Nanobody design against PqqD

The target is coenzyme PQQ synthesis protein D (PqqD) from Bacillota.

Target sequence: MKYAIQPGVLLETVCDEHLLIATGEARGKVPYVKNLNETGAWFWQLFEKQLDLAQIEQQAIQTFHISAEQAHNALTAFFGKLQNDGYLIVPKE

Starting nanobody, numbered sequentially along the chain like the target: QVQLVESGGGLVQAGGSLKVSCAASGRSVSNLDFAWFRQAPGKEREFVSGILGEFLLLYADSVKGRFTISRDNTKNTVSLQMDSLKPEDTAVYYCAATTGLPGDYDSPSEYDYWGQGTQVTVSS

A model of the two together, with the target as the first chain:
């Protein structure tokens, strides 16, 4: 599964809080501002660098010293939730 | 500042279950990464379980399959459900939290905020 950021969604950092906010076309597609903690923001920023899911999993394994199964399960759940809420999309091929 | 208060400790027989909870104040639990550590008499404090971000759930091998960490944003708590308890689980259980990225998640030095601990005693 390859995810892309919903066009118009931005990550803004204010007073040590990370907020996913909708701008432009995204405002009708995103239900509310979403707070991410430092760890959540770290994962999001890898999408901003256009890493695919496998590359992000490798970064998680290296950063947190977790198993591939742990990284896959965590990222699948996290990114699936973000897609359901409109922050990420799955582009049609 | 973040304050953490553990509760739910007690005496339980081997094979039993217990739930410990960590109430946070000063910040929403959604803005923190959490871990449970435990310390038995004469031993070093050891990692038990962690919840990083929304979905990265971590467990020490010794408790995997028996313990479940969860977060309740409405109550602003993090809980550890402990099933199939063994005498070797006897310890003081500490809740810990950080606003930073805890790369070495099983190291106590990664966490800035600590509760006072709650005693869990598992009898034979």
């Amino acid at each position: 599964m390859k995810y892309a950021i919903q066009p118009g969604v931005l990550l803004e950092t204010v007073c040590d809080e990370h907020l996913l906010i909708a701008t432009g076309e995204a405002r009708g597609k995103v239900p509310y501002v979403k707070n991410l903690n430092e760890t959540g923001a770290w994962f999001w920023q890898l999408f901003e660098k256009q890493l695919d899911l496998a590359q992000i999993e490798q970064q998680a394994i290296q950063t947190f010293h977790i198993s591939a199964e742990q990284a896959h399960n965590a990222l699948t759940a996290f990114f699936g939730k973000l897609q359901n809420d409109g922050y990420l999309i799955v582009p049609k091929e | 500042q973040v304050q953490l208060v553990e509760s739910g400790g007690g005496l339980v027989q081997a094979g039993g279950s217990l739930k410990v909870s960590c109430a946070a104040s000063g910040r929403s639990v959604s803005n923190l990464d959490f871990a449970w550590f435990r310390q038995a008499p004469g031993k070093e404090r050891e990692f038990v379980s962690g919840i990083l971000g929304e979905f990265l759930l971590l467990y020490a091998d010794s408790v995997k399959g028996r313990f479940t960490i969860s977060r309740d944003n409405t109550k602003n708590t993090v809980s550890l459900q402990m099933d199939s308890l063994k005498p070797e689980d006897t310890a003081v259980y500490y809740c810990a939290a950080t606003t930073g990225l805890p790369g070495d998640y099983d190291s106590p030095s990664e966490y800035d905020y600590w509760g006072q601990g709650t005693q869990v005693t598992v009898s034979s």

Every structure and binding effect described here is inferred by computation, and none has been observed in an experiment.

1. What does D33L do in the binder's CDR1, where the aspartate hydrogen-bonds to target N37 and T39? The calculation strongly disfavors this mutant, and no reliable bound arrangement emerges. Leucine's side chain cannot form hydrogen bonds, so it probably leaves these polar partners unsatisfied. The starting design remains the running best.

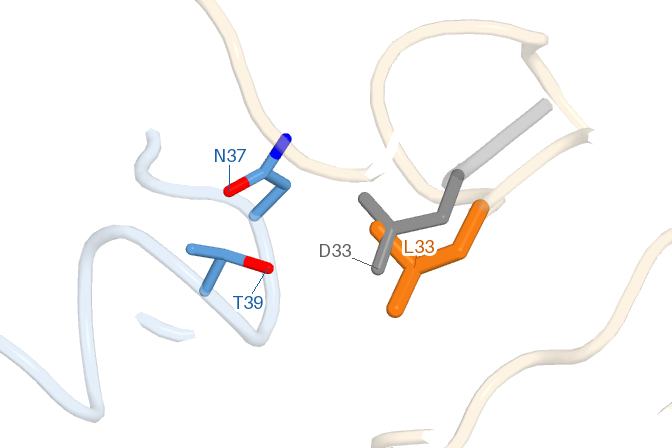
D33L near target N37 and T39, with the old side chain gray, the new one orange and target residues blue. In every panel, a dashed line is a polar contact in that particular model; the text counts only contacts that most of the models share.

2. How does G103R fare in CDR3, where the glycine only grazes target T63, F64 and H65? It is favored by the calculation and becomes the running best. The arginine rests against target T63. With no salt bridge in evidence, the gain plausibly comes from a long side chain covering surface that glycine cannot reach.

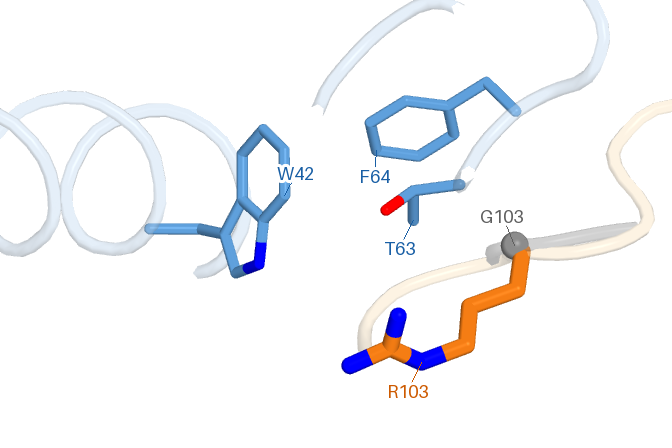
G103R with target W42, T63 and F64.

3. What follows from N31L, which replaces a CDR1 asparagine hydrogen-bonded to target N35? The calculation is indifferent, and the swap is not kept. Leucine lies against the same target residue, suggesting that simple contact can stand in for this hydrogen bond.

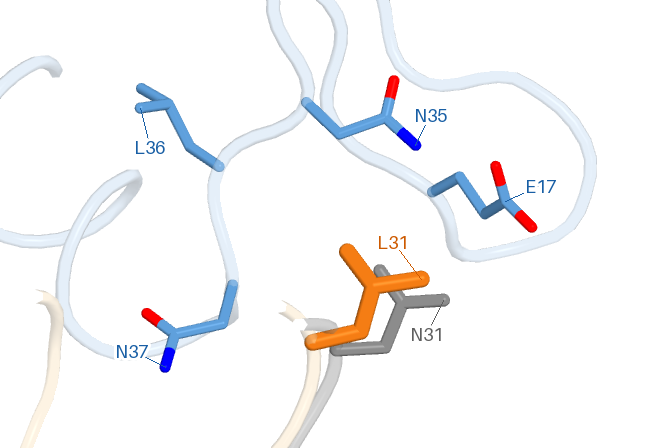
N31L with target E17, N35, L36 and N37.

4. What happens with P102I, at a CDR3 proline that brushes target T39 and F64? This mutant is heavily disfavored and is dropped. Isoleucine makes only slight contact with target F64, and binder N31 loses its hydrogen bond to target N35. Proline restricts the backbone, so its value may lie in shaping the loop.

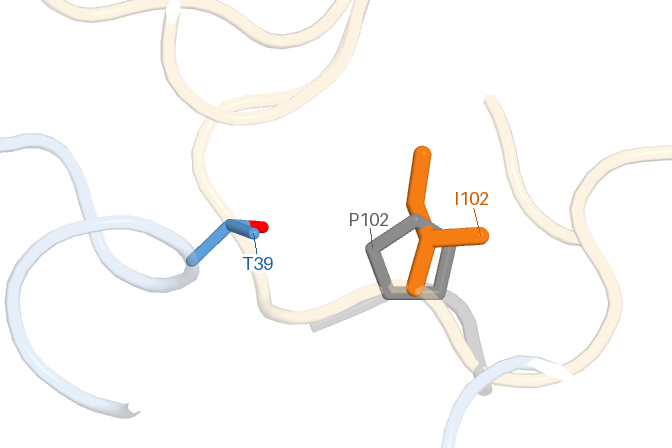
P102I beside target T39.

5. How does the interface respond to L101E, given that this CDR3 leucine nestles against target E38, T39, W42 and F64? The calculation disfavors it, so leucine stays. Glutamate retains only target W42 and F64, and binder L56 slips off target F64. A negative charge is probably a poor match for aromatic rings with the acidic target E38 nearby.

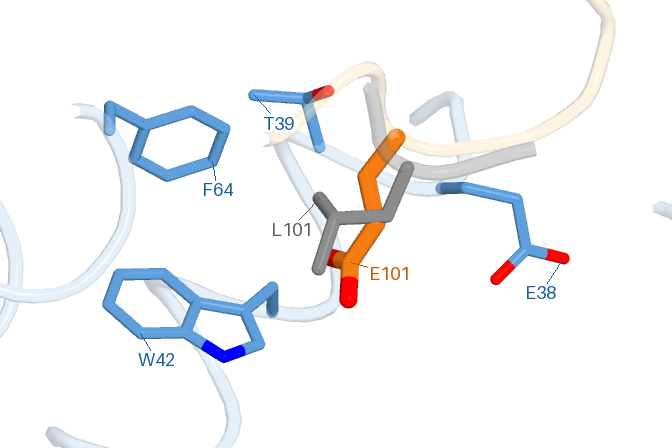
L101E with target E38, T39, W42 and F64.

6. What comes of combining D33E/L56I/Y105I? In the running best, binder D33 hydrogen-bonds to target N37 and T39, L56 in CDR2 meets target F64, I66 and A74, and Y105 in CDR3 leans on target F64. The combination is strongly disfavored and discarded. Glutamate keeps its partners and adds a bond to the target T39 backbone, binder I56 trades target I66 for F43, and binder I105 still meets target F64. These contacts do not explain the drop, and no single swap can be blamed.

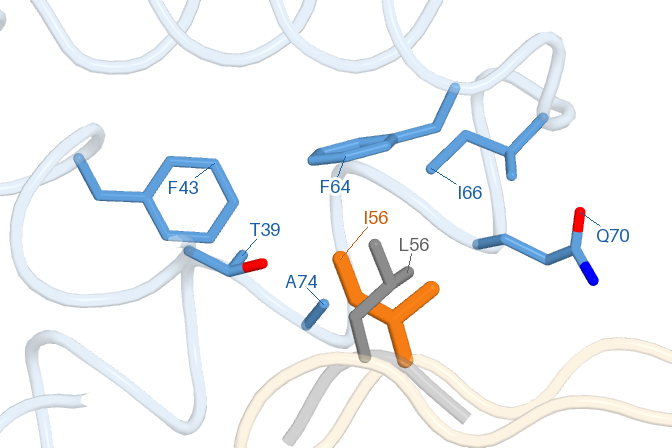
L56I, one of this mutant's swaps, with target F43, F64, I66 and A74.

7. What is the effect of N31T/G53T/T99V? Binder N31 hydrogen-bonds to target N35, G53 in CDR2 skims target N37, T39 and G40, and T99 in CDR3 hardly reaches target E38. The calculation favors the set, which is carried into the running best. Binder T31 sits against target N35, T53 against target T39, F43 and F78, and V99 against target D16. Binder R27 and S30 gain hydrogen bonds to the backbones of target D16 and N37, respectively, while binder L56 leaves target I66. Filling underused space may help, though the credit cannot be divided among the swaps.

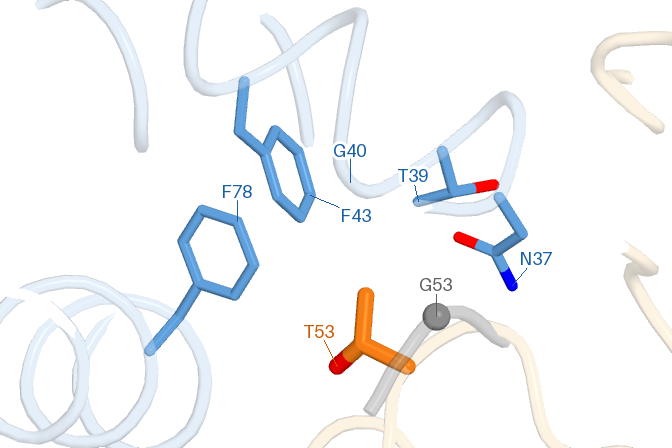
G53T, one of this mutant's swaps, with target T39, F43 and F78.

8. How does L101F fare, placing a ring where the binder's leucine contacts target E38, T39, W42 and F64? It is disfavored by a wide margin and set aside. Phenylalanine keeps those neighbors and adds target T63, but CDR1 loses its hydrogen bonds to the target D16 and N37 backbones from R27 and S30, along with the contact between binder T31 and target N35. The bulkier ring may lever the nanobody out of position.

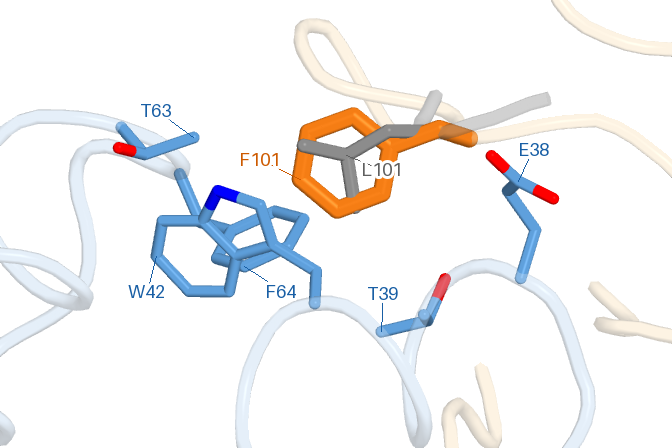
L101F with target E38, T39, W42, T63 and F64.

9. What does D33H change, now that the binder's aspartate hydrogen-bonds to target N37, T39 and the backbone of E38? The calculation favors this mutant, making it the running best. Histidine lies against target N37 and E38 and hydrogen-bonds to both the side chain and backbone of target T39. Elsewhere, binder L56 shifts from target F64 to I66, and binder R27 loses its bond to the target D16 backbone. Histidine likely suits the site by preserving hydrogen bonding while removing a negative charge beside target E38.

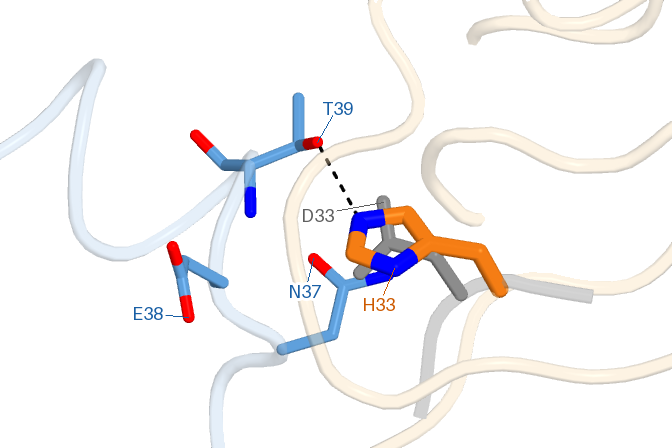
D33H with target N37, E38 and T39.

10. What results from L32Y, at a CDR1 residue whose backbone hydrogen-bonds to target N37? Predicted binding is about level, and leucine is retained. The backbone bond survives, as it can with many side chains. Binder R27 gains a salt bridge to target E17, and binder S30 takes over from T31 at target N35, with no net benefit.

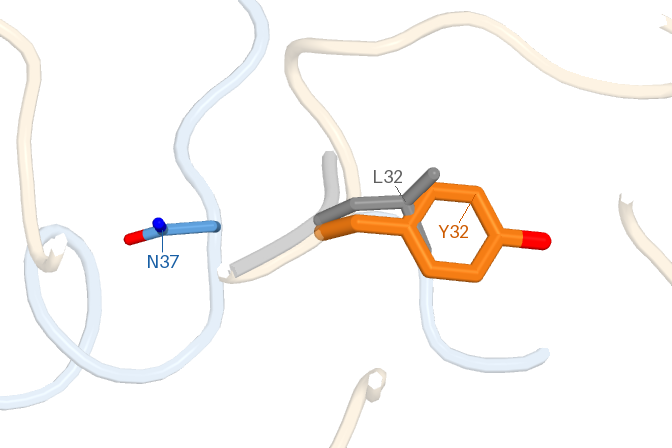
L32Y beside target N37.

11. What about L56N, where the binder's leucine tucks against target I66 and A74? The calculation comes down firmly against it and yields no trustworthy placement of the nanobody, so the swap is dropped. Asparagine is near leucine in size, but its polar amide probably finds little to bond with on this greasy patch.

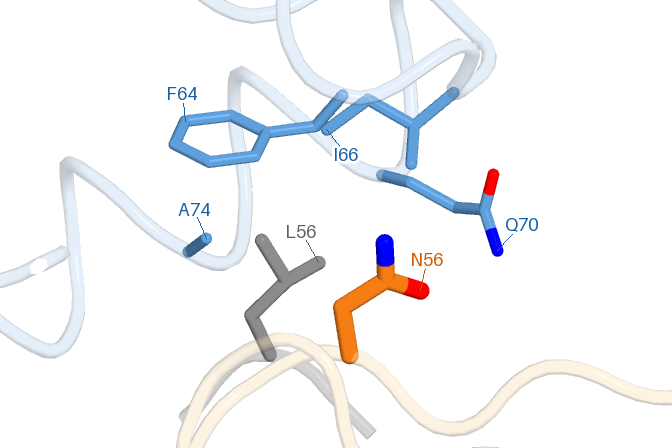
L56N with target F64, I66, Q70 and A74.

12. How does G100L play out at a CDR3 glycine that only just reaches target E38? It is neither favored nor disfavored, and glycine stays. Leucine also makes little contact with target E38, although binder L101 gains a backbone hydrogen bond to that residue and touches target T39. The added side chain seems to find little surface to cover.

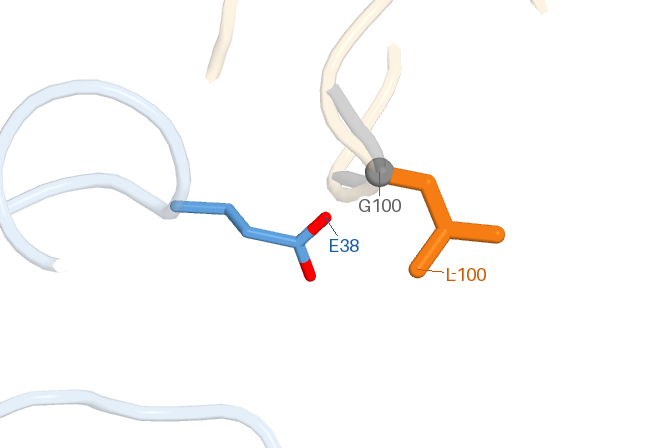
G100L beside target E38.

13. What does L56Y do to the binder leucine's contact with target I66 and A74? The mutant is sharply disfavored and is not kept. Tyrosine reaches the same residues, but binder T53 loses target F43 and binder F55 loses target A74. The larger side chain may crowd its CDR2 neighbors off the target.

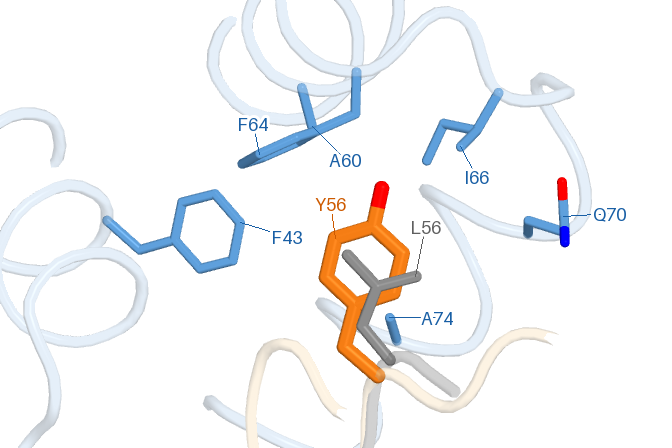
L56Y with target F43, F64, I66 and A74.

14. What happens with L52P in CDR2, where leucine touches target F64 and hydrogen-bonds through its backbone to target N37? The calculation strongly disfavors it, leaving the running best unchanged. Proline preserves both interactions, and some new ones appear elsewhere, but binder S30, T53 and R103 lose their hold on target N37, F43 and T63, respectively. A constrained backbone here may distort the wider fit.

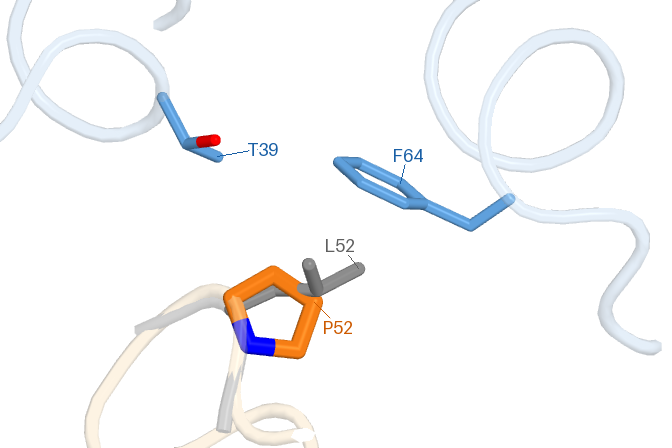
L52P with target T39 and F64.

15. Where does L101I lead, with the binder's leucine now resting on target W42 and F64? The calculation rates it about equal, and it is not adopted. Isoleucine keeps both aromatic partners and also meets target E38 and T39. Together with the glutamate and phenylalanine results, this suggests a site suited to a nonpolar side chain of leucine's size.

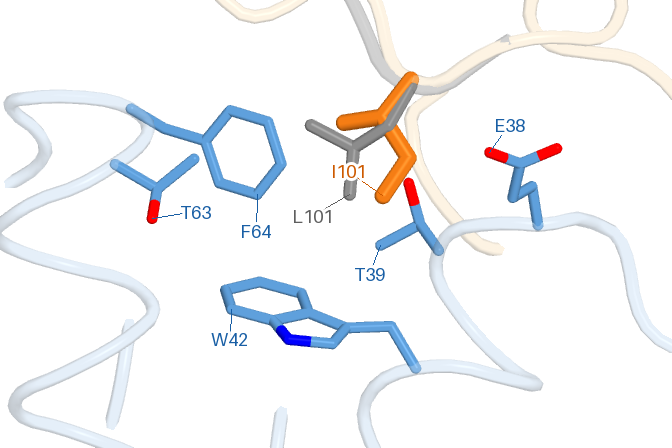
L101I with target E38, T39, W42 and F64.

16. What comes of E54R in CDR2? This glutamate forms a salt bridge with target K34 in the starting design, but only grazes target K81 in the running best. The swap is heavily disfavored and discarded, with no dependable model of the complex. Reversing the charge near these lysines plausibly turns attraction into repulsion.

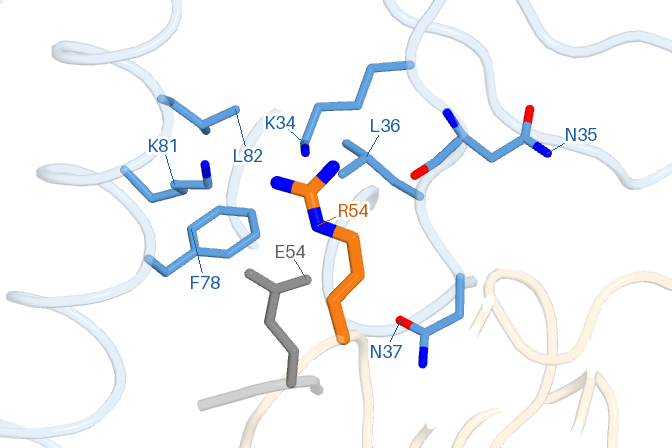
E54R laid onto the earlier design's pose, with target K34, N37, F78 and K81.

17. How does L32I compare with the binder leucine whose backbone bonds to target N37? The calculation shows no real preference, so leucine remains. The hydrogen bond persists, as with tyrosine, which suggests that this position works mainly through its main chain.

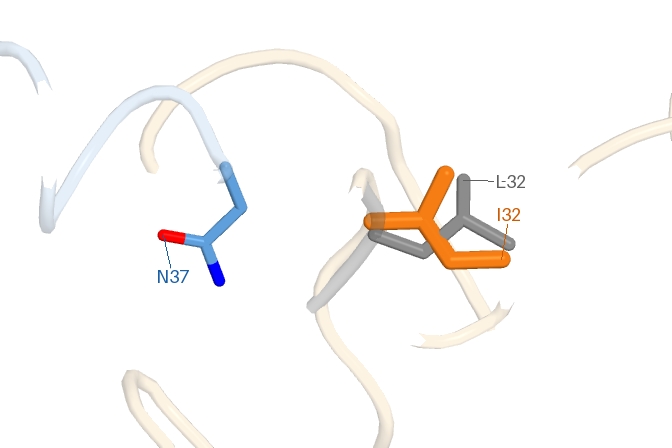
L32I beside target N37.

18. What is the result of L58M, at a CDR2 leucine in faint contact with target I66 and Q70? Predicted binding hardly moves, and the swap is left out. Methionine settles against both residues, and binder L56 and L57 also engage target Q70. Extra contact at what may be the interface's edge appears to be worth little.

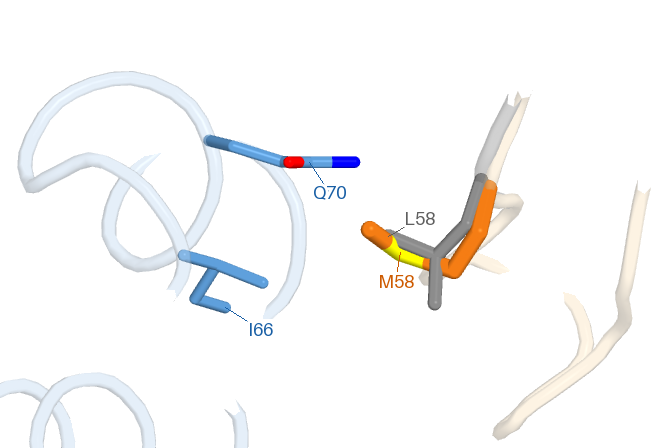
L58M with target I66 and Q70.

19. What does H33R do, where the binder's histidine lies against target N37 and E38 and hydrogen-bonds to target T39? It is strongly disfavored by the calculation, which finds no convincing bound arrangement, and histidine stays. Although arginine could in principle pair with target E38, it is probably too long for this closely fitted polar site.

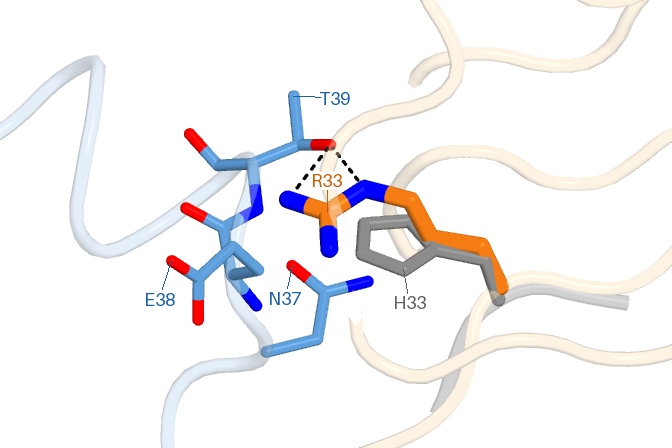
H33R with target N37, E38 and T39.

The best design overall is the mutant from paragraph 9, carrying N31T/D33H/G53T/T99V/G103R. The calculation favors it far above the start and models its interface with confidence.

Final sequence: QVQLVESGGGLVQAGGSLKVSCAASGRSVSTLHFAWFRQAPGKEREFVSGILTEFLLLYADSVKGRFTISRDNTKNTVSLQMDSLKPEDTAVYYCAATVGLPRDYDSPSEYDYWGQGTQVTVSS

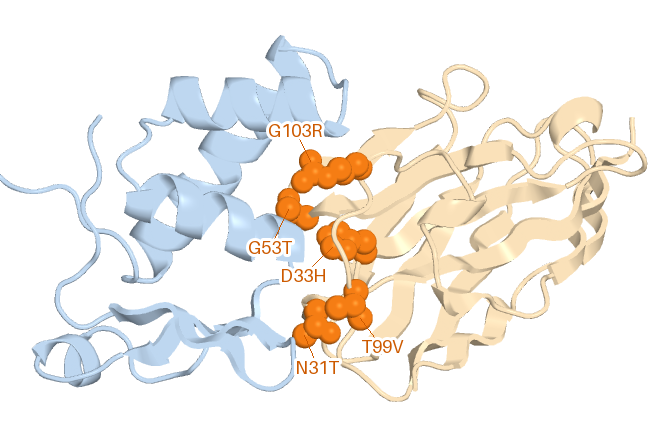
The whole final complex, with the target pale blue, the binder pale orange and side chains that differ from the start as orange spheres.

For this target, the predictions favor a polar grip on target N37 to T39 beside a closely fitted hydrophobic surface. Binder position 33 does best with histidine, compact and able to hydrogen-bond, while the backbones of binder 30, 32 and 52 bond to target N37. Leucine at binder 56 suits target I66 and A74, and leucine or isoleucine at binder 101 suits target W42 and F64. Binder F55 covers target A74, A77, F78 and K81, and binder L52 and Y105 also meet target F64. Arginine is favored over glycine at binder 103, while T31, T53 and V99 are supported only as a group.

Binder positions 31, 32, 58 and 100 tolerate the hydrophobic swaps tried singly, without predicted gain. The predictions argue against leucine or arginine at binder 33, a polar or aromatic replacement at 56, an acidic or aromatic one at 101, and a positive charge at 54. They also favor keeping proline at binder 102 and avoiding it at 52.